Side-chain changes in a minibinder against a Polarella glacialis deaminase domain

The target was the CMP/dCMP-type deaminase domain-containing protein from Polarella glacialis.

Target sequence: MSDDEAVEGVVCWSSWEILHEERLVLLEPGRLFFSRELRGIDSHVSKMFEPVKREPAWENHCVRVAFLHLGRALSKRVGHEGTARCSGVVRMYISHAPCIACAASVAQFVRFFPAVRLVIDFDSSQSAKHRLADAERPVVSERT

Starting minibinder sequence: QFEMRLSEETVEKIVKFNIKYFRKAKDSKYKAFLKSFVYLLIKNAKKNGIDADYLLEELEEDEDEDEDDEDFEELDERDKFIIEDAVDLLFNNQ

Modelled complex:
């Protein structure tokens, strides 16, 4: 049981506070993203975050998946052309050190969302992966 | 605007993580991506006052094995741009 394809076991947590024309249009207080295929993404959003290679391990990287979710949500709210005028902050915490797939996705985000502040941190230990997986449970649920 | 804390510790973690994947990769194109990425990471860290040259030996020693018989020409210009852009983002933001 390996994940030699590198990105299969990586998860990330991300939060979003996005404004458009000084109004809050997207609020995500914290969500966990896994490396998995994401369906239902239109070509405009997919092209904002092109994978380094068109192979499953690269296309399904959790950081790209997180940005695809964000891009789809914003396109619904401000249209495809409105994203360049968005501002606010996106925070992200990655369970592993960034690889080239992570860095490439981040670089594309910075280009398409130049007024959004992107804050990224990571933890390269196995315990970080477990801590992030535990955070998958909704904090507003009856988990306690 | 992109913010990530870079220190000798975080650079070492990033480099070692990607060397690990370089050693595990079987696809020659993927190995070429990882090798170029690691090499540029170390060079740009040095520009930012973080010496990670000692990790180059780990990369070059693996290069002397049999992965040389594939090819490094498989990186096209788009791929090289992506690698350079990503490294530049990590070390030259701010």
């Amino acid at each position: 049981m390996s994940d030699d394809e590198a990105v299969e076991g990586v998860v990330c947590w991300s939060s979003w506070e996005i404004l458009h024309e000084e109004r809050l249009v997207l609020l995500e207080p914290g969500r966990l993203f896994f490396s998995r295929e994401l369906r239902g993404i239109d070509s405009h959003v997919s092209k904002m975050f092109e994978p380094v290679k068109r192979e499953p391990a690269w296309e399904n990287h959790c950081v790209r998946v997180a940005f695809l979710h964000l891009g789809r949500a914003l396109s619904k709210r401000v249209g495809h052309e409105g994203t360049a005028r968005c501002s606010g902050v996106v925070r992200m915490y990655i369970s592993h050190a960034p690889c080239i797939a992570c860095a490439a996705s981040v670089a594309q985000f910075v280009r398409f969302f130049p007024a959004v502040r992107l804050v990224i941190d990571f933890d390269s230990s196995q315990s970080a992966k477990h801590r992030l997986a535990d955070a998958e449970r909704p904090v507003v649920s009856e988990r306690t | 605007q992109f913010e990530m804390r870079l220190s000798e510790e975080t650079v070492e973690k990033i480099v070692k993580f990607n060397i690990k994947y370089f050693r595990k990769a079987k696809d020659s194109k993927y190995k070429a991506f990882l090798k170029s990425f690691v090499y540029l990471l170390i060079k740009n860290a040095k520009k930012n006052g973080i010496d990670a040259d000692y990790l180059l030996e780990e990369l070059e020693e693996d290069e002397d094995e049999d992965e040389d018989d594939e090819d490094f020409e498989e990186l096209d210009e788009r791929d090289k741009f992506i690698i350079e852009d990503a490294v530049d983002l990590l070390f030259n933001n701010q």

All structures and binding outcomes here were predicted by computation, and none was measured in an experiment.

The first trial, Y30V/E70K, gave a large predicted gain over the starting design. That design could not be placed reliably on the target, so there were no old contacts to compare. Afterwards, Val30 in the binder's second helix grazed target Trp58, while Lys70 in the fourth helix had no lasting partner. A smaller residue at position 30 may have let the helix settle, but neither change was tested alone. Both were carried forward, and this design became the incumbent, the best so far.

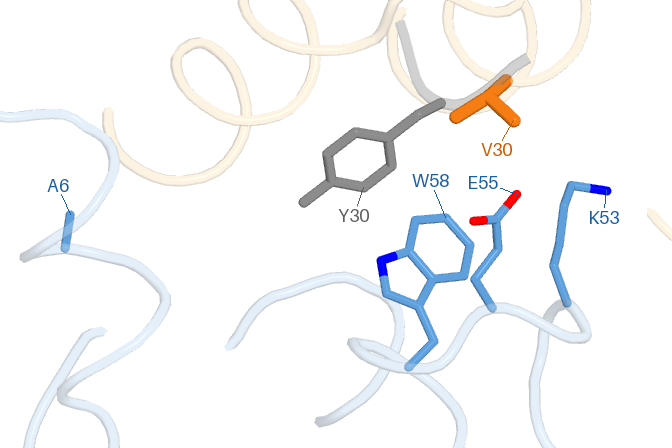
Y30V near target Lys53, Glu55 and Trp58, with the old side chain in gray, the new one in orange and target residues in blue. Throughout, dashed lines are the polar contacts of just the one model drawn; the text follows the consensus of the predictions, so the two can differ.

L34F left predicted binding essentially unchanged. Leu34, in the binder's second helix, had only brushed target Trp58 and Ile100, whereas phenylalanine rested against both. Elsewhere, binder Asp79 lost its salt bridge to target Lys53, which may have offset the fuller nonpolar contact. The incumbent stayed.

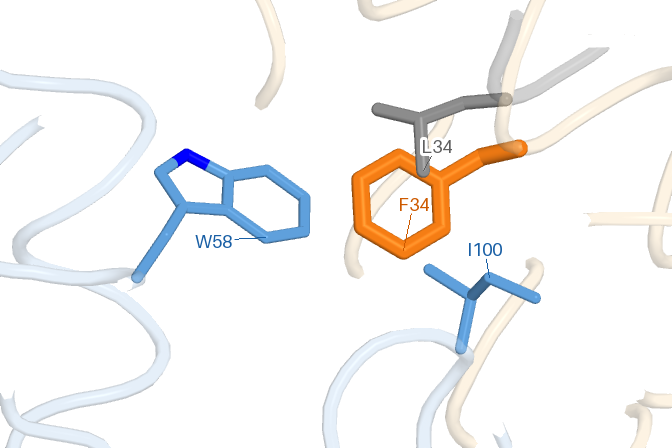
L34F beside target Trp58 and Ile100.

Q1Y was predicted to bind more weakly. Gln1, at the start of the binder's strand, had formed a backbone hydrogen bond with target Leu118. Tyrosine kept it, added backbone bonds to target Pro114 and Val116, and lay against Arg117. These contacts did not explain the loss, a reminder that touching more of a target need not help.

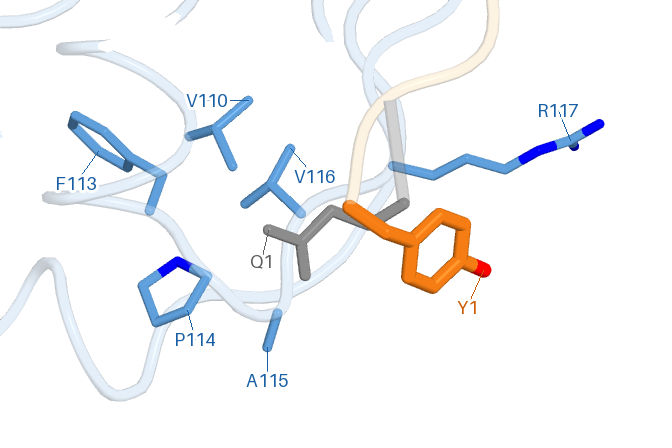
Q1Y near target Pro114, Val116 and Arg117.

With N18F came a large predicted loss. Asn18, in the binder's first helix, had hydrogen-bonded to the backbone of target Pro98 and Ile100 while touching Cys99. The variant had no dependable docked position. Phenylalanine is bulkier and cannot make those side-chain bonds, so this spot probably needed a small polar group.

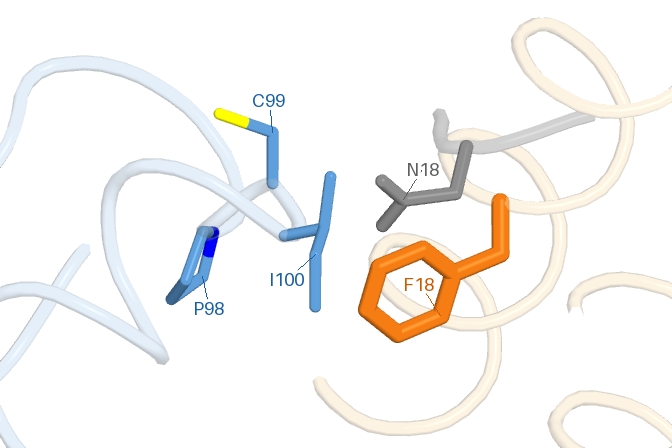
N18F laid onto the earlier design's pose, beside target Pro98, Cys99 and Ile100.

F33M/L89F was predicted to impair binding greatly. In the binder's second helix, Phe33 had covered target Val52, Lys53, Trp58 and Ile100, but methionine retained only Val52. In the fifth helix, Leu89 had met target Ala103, Val106 and Ala107, and phenylalanine traded Ala103 for Val110. Binder Asp27 also replaced Asp79 as the partner of target Lys53. Thinner coverage at position 33 or excess bulk at 89 could have been responsible.

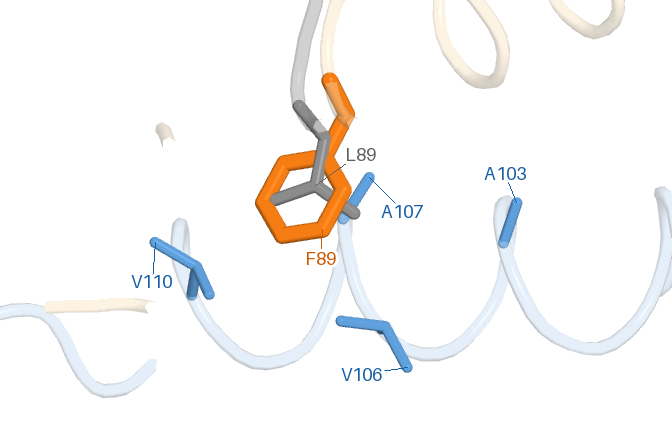
L89F beside target Ala103, Val106, Ala107 and Val110.

For F37P, the prediction was much weaker binding. Phe37, in the binder's second helix, had leaned on target Ile100, and with proline no reliable complex emerged. Proline lacks the backbone amide hydrogen that a helix uses for hydrogen bonding, so the damage may have been to the helix itself.

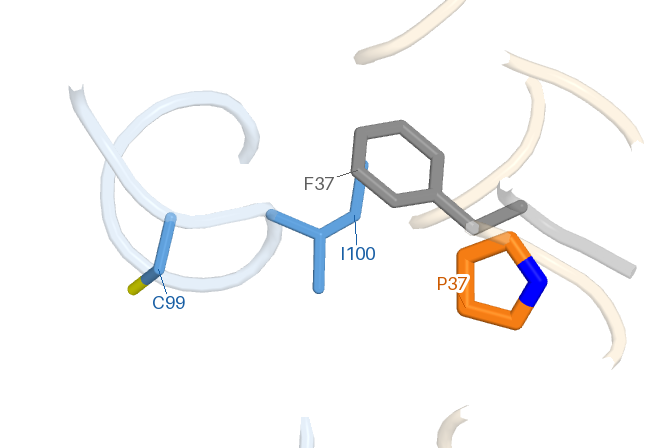
F37P next to target Cys99 and Ile100.

F2W brought a large predicted loss. From the binder's strand, Phe2 had nestled among target Val106, Leu118 and Ile120, a hydrophobic patch where a helix meets a strand. The tryptophan variant could not be docked with confidence, suggesting that its larger ring did not fit.

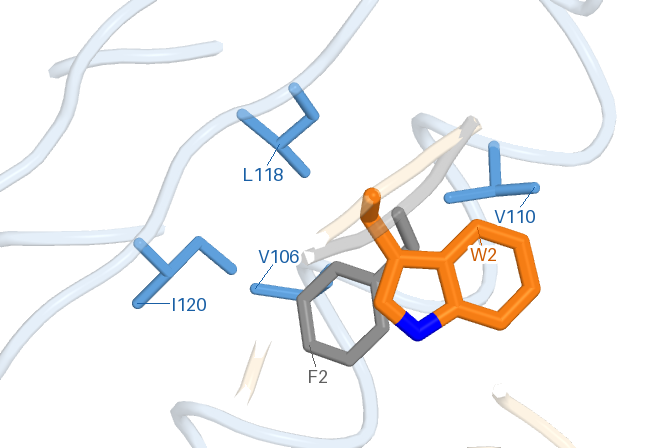
F2W among target Val106, Val110, Leu118 and Ile120.

K20Y was predicted to bind far more weakly. Neither lysine nor tyrosine at this position in the binder's first helix held a persistent contact with the target, so direct contacts offered no explanation.

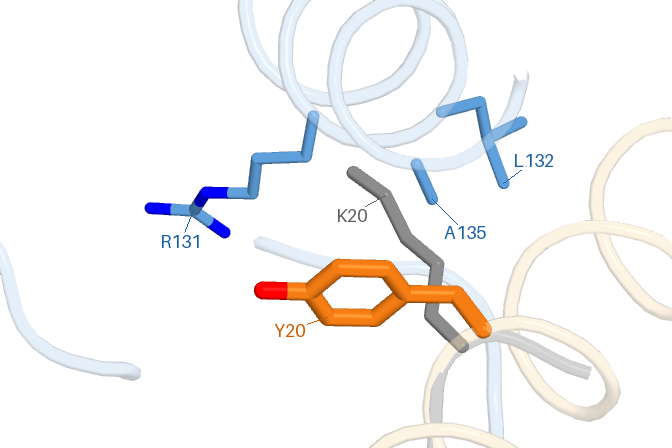
K20Y with the old binder laid onto the new pose, near target Arg131, Leu132 and Ala135.

The pair F2H/A86L produced a severe predicted loss. Binder Phe2 had occupied its hydrophobic patch, and Ala86 in the fifth helix had sat against target Ala103. The variant's placement was too uncertain to assign contacts. Histidine may have been too polar for the patch, or leucine too large for the space between helices, and the trial could not separate these possibilities.

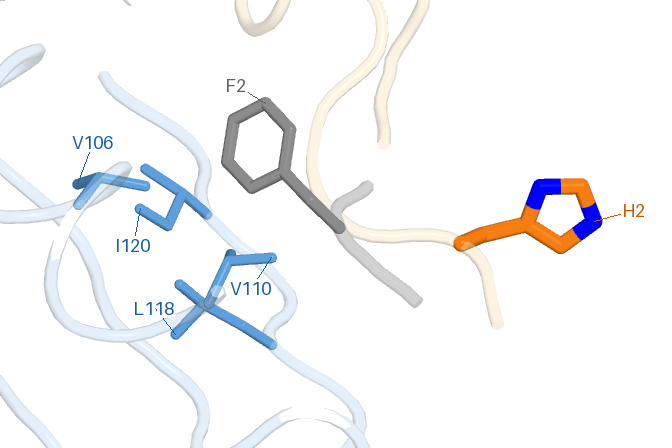
F2H laid onto the earlier design's pose, among target Val106, Leu118 and Ile120.

L89V was predicted to improve binding. Valine kept leucine's contacts with target Val106 and Ala107 but gave up Ala103, which neighboring binder Leu90 took over. Binder Glu3 meanwhile stopped resting against target Arg117. The shorter side chain plausibly let the fifth helix seat more comfortably against the target helix. The change was carried forward in a new incumbent.

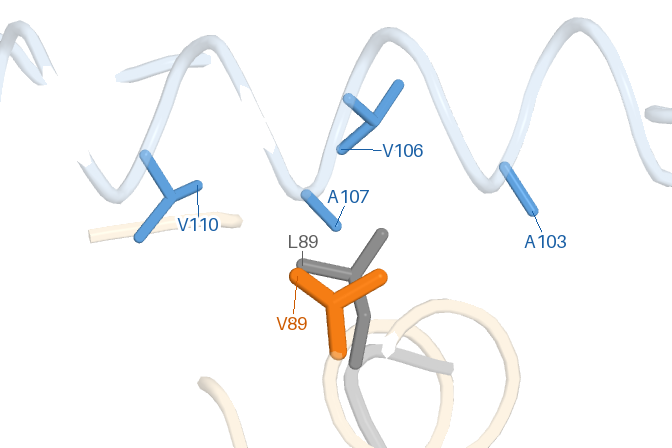
L89V facing target Ala103, Val106 and Ala107.

F2Y was predicted to impair binding sharply. Like the binder's phenylalanine, tyrosine touched target Val106 and Ile120, but it no longer reached Leu118. The residues differ only by a hydroxyl, which is costly to bury without a partner. Together with the tryptophan result, this suggested a snug site intolerant of added size or polarity.

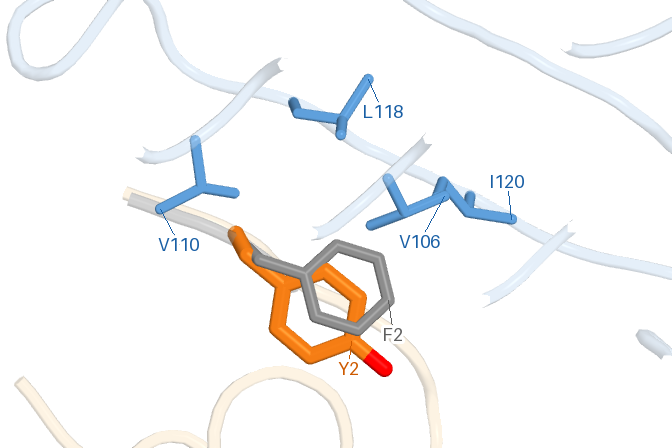
F2Y among target Val106, Leu118 and Ile120.

M4F led to much weaker predicted binding. Met4, in the loop after the binder's strand, had lain against target Phe122, and phenylalanine did the same. The contacts left the loss unexplained, although a rigid ring may adapt less readily than methionine's flexible chain.

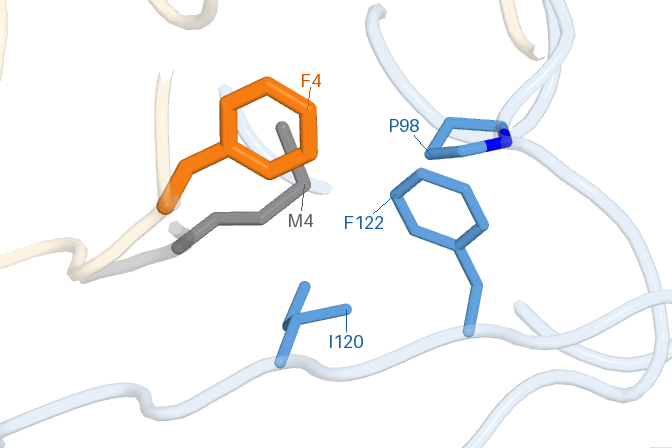
M4F near target Pro98, Ile120 and Phe122.

R78K/F81K made no appreciable difference to predicted binding. In the binder's fifth helix, Arg78 had hydrogen-bonded to the backbone of target Pro51 and Val52, and Phe81 had skimmed target Arg111. Neither lysine engaged the target consistently. Binder Phe37 gained target Ala103, while several other contacts lapsed, including the bridge from binder Asp79 to target Lys53. These interactions seemed dispensable, but the incumbent was retained.

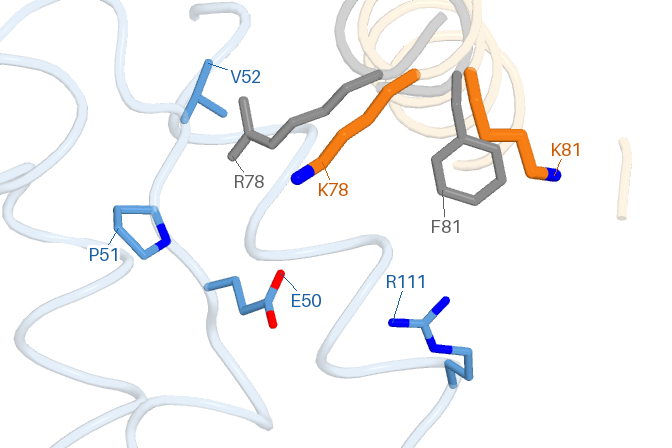
R78K/F81K with target Glu50, Pro51, Val52 and Arg111.

Q1W/F37V resulted in a large predicted loss. Binder Gln1 had made backbone hydrogen bonds with target Val116 and Leu118, and binder Phe37 had touched target Cys99 and Ile100. No trustworthy arrangement was found for the variant. An aromatic residue had already fared poorly at position 1, and valine is a weak helix former, so either change could have contributed.

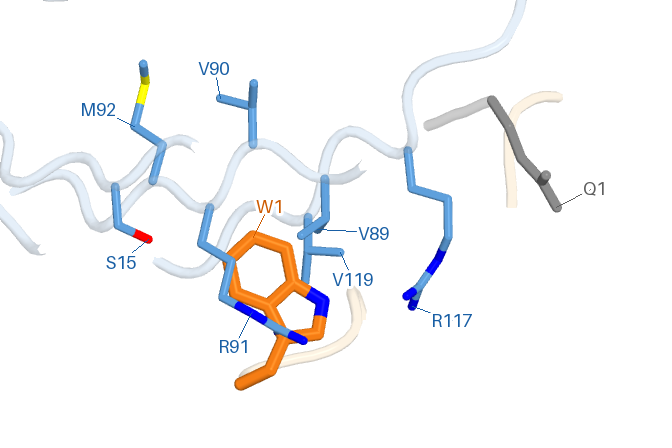
Q1W laid onto the earlier design's pose, near target Arg117 and Val119.

F37K was predicted to bind about as tightly as the incumbent, which stayed in place. Lysine gave up phenylalanine's contacts with target Cys99 and Ile100, and the binder shifted. Binder Phe2, Met4 and Arg5 gained contacts with target Val110, Pro98 and the Phe122 backbone, respectively, while the first helix lost contacts with Pro98 and Phe122. The ring at position 37 thus appeared replaceable. Since lysine suits helices, this supported helix disruption as the reason for the proline result.

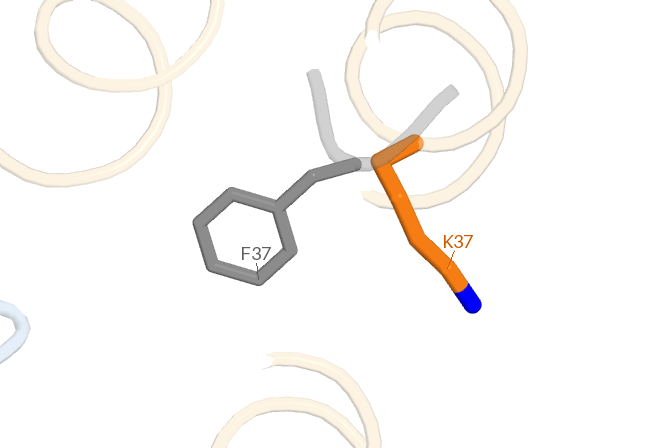
F37K with the old binder laid onto the new pose and no target residue close enough to be drawn.

F17R was predicted to bind more tightly. Phe17, in the binder's first helix, had rested on target His96, Ala97 and Cys99. Arginine kept the contacts with His96 and Ala97, and added a hydrogen bond to the Ala97 backbone and a salt bridge to target Glu8. Binder Lys20 also paired with Glu8, while binder Tyr21 and Leu34 met target Asp4 and Trp58, respectively. Arginine probably suited the site because its long stem could lie along the loop while its charged tip reached the acidic helix. This design became the incumbent.

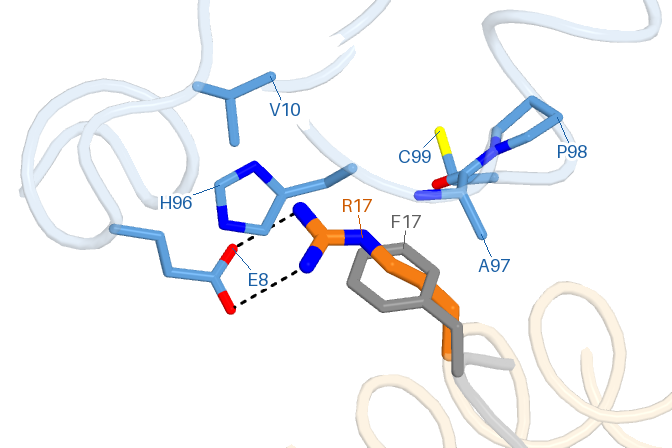
F17R beside target Glu8, His96, Ala97 and Cys99.

E3W was predicted to weaken binding greatly. Glu3, in the binder's strand, had formed a salt bridge with target Arg117, touched Val119 and made backbone hydrogen bonds with Leu118 and Ile120. Tryptophan retained only the bond to Ile120. Farther away, binder Phe33 lost target Trp58 and Ile100, although binder Asp27 and Phe37 gained contacts. Losing both the charge pair and part of the strand pairing was the likely cause.

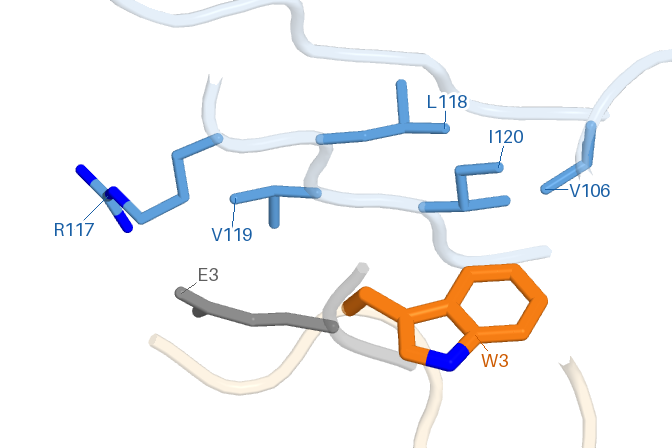
E3W beside target Arg117, Leu118, Val119 and Ile120.

F33Y was neutral for predicted binding and was not kept. Binder Phe33 had touched target Val52, Arg54, Trp58 and Ile100, while tyrosine held only Val52. Binder Val89 lost target Val106, but binder Asp27 bridged to target Lys53 and binder Phe37 reached target Ala103, perhaps compensating. Reduced coverage at position 33 was therefore tolerable here, casting doubt on it as the sole explanation for F33M/L89F.

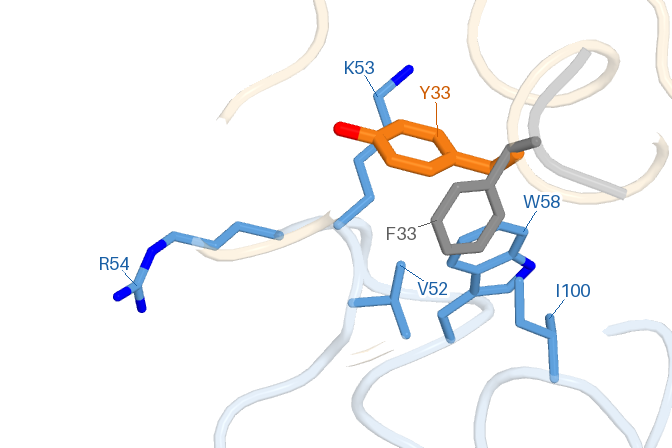
F33Y near target Val52, Arg54, Trp58 and Ile100.

With T10N/R78K, predicted binding stayed about level. Asn10 in the binder's first helix touched target Phe122 as threonine had, and binder Lys78 preserved the salt bridge that arginine now made with target Glu50. Binder Phe2 gained target Val110, while binder Arg5 lost its bridge to target Asp121. Both replacements apparently did much the same job as the originals, and the incumbent remained.

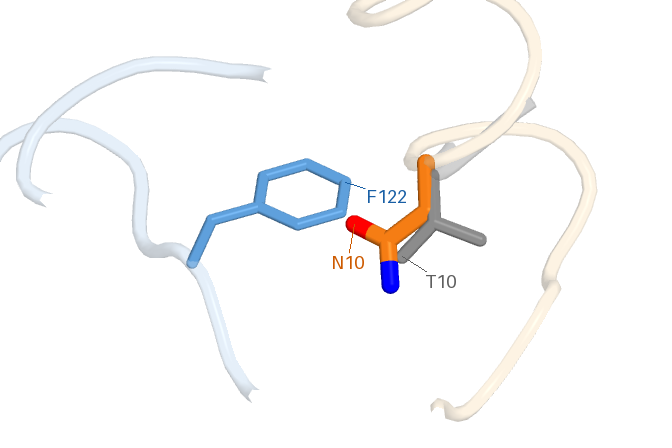
T10N next to target Phe122.

The best design overall carried Y30V/E70K/L89V/F17R. It had a confidently modelled interface and was predicted to bind far more tightly than the start.

Final minibinder sequence: QFEMRLSEETVEKIVKRNIKYFRKAKDSKVKAFLKSFVYLLIKNAKKNGIDADYLLEELEEDEDEDEDDKDFEELDERDKFIIEDAVDVLFNNQ

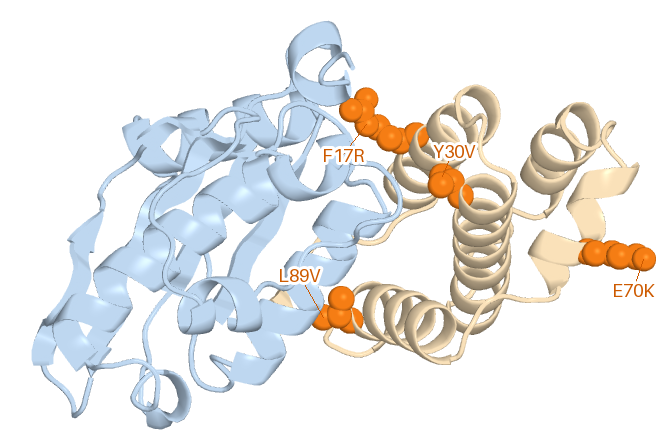
The final complex, with the target in pale blue, the binder in pale orange and side chains that differ from the start as orange spheres.

Against this target, the predictions favored a short binder strand paired with the target strand around Leu118 and Ile120. It did best with glutamine at position 1, phenylalanine at 2 for the hydrophobic patch, glutamate at 3 facing target Arg117, and flexible methionine just beyond, against target Phe122. In the binder's first helix, they favored a long, positive side chain at 17, lysine at 20 near target Glu8, and a small hydrogen-bonding amide at 18 for the target backbone around Pro98.

The binder's second helix met the surface around target Trp58 and Ile100 with nonpolar residues at 30, 33, 34 and 37, though the last three each tolerated a substitution. In the fifth helix, compact valine at 89 was preferred against target Val106 and Ala107. The predictions disfavored proline in the second helix, a larger or more polar ring at position 2, and new aromatic residues at positions 1, 3, 4, 18 and 20.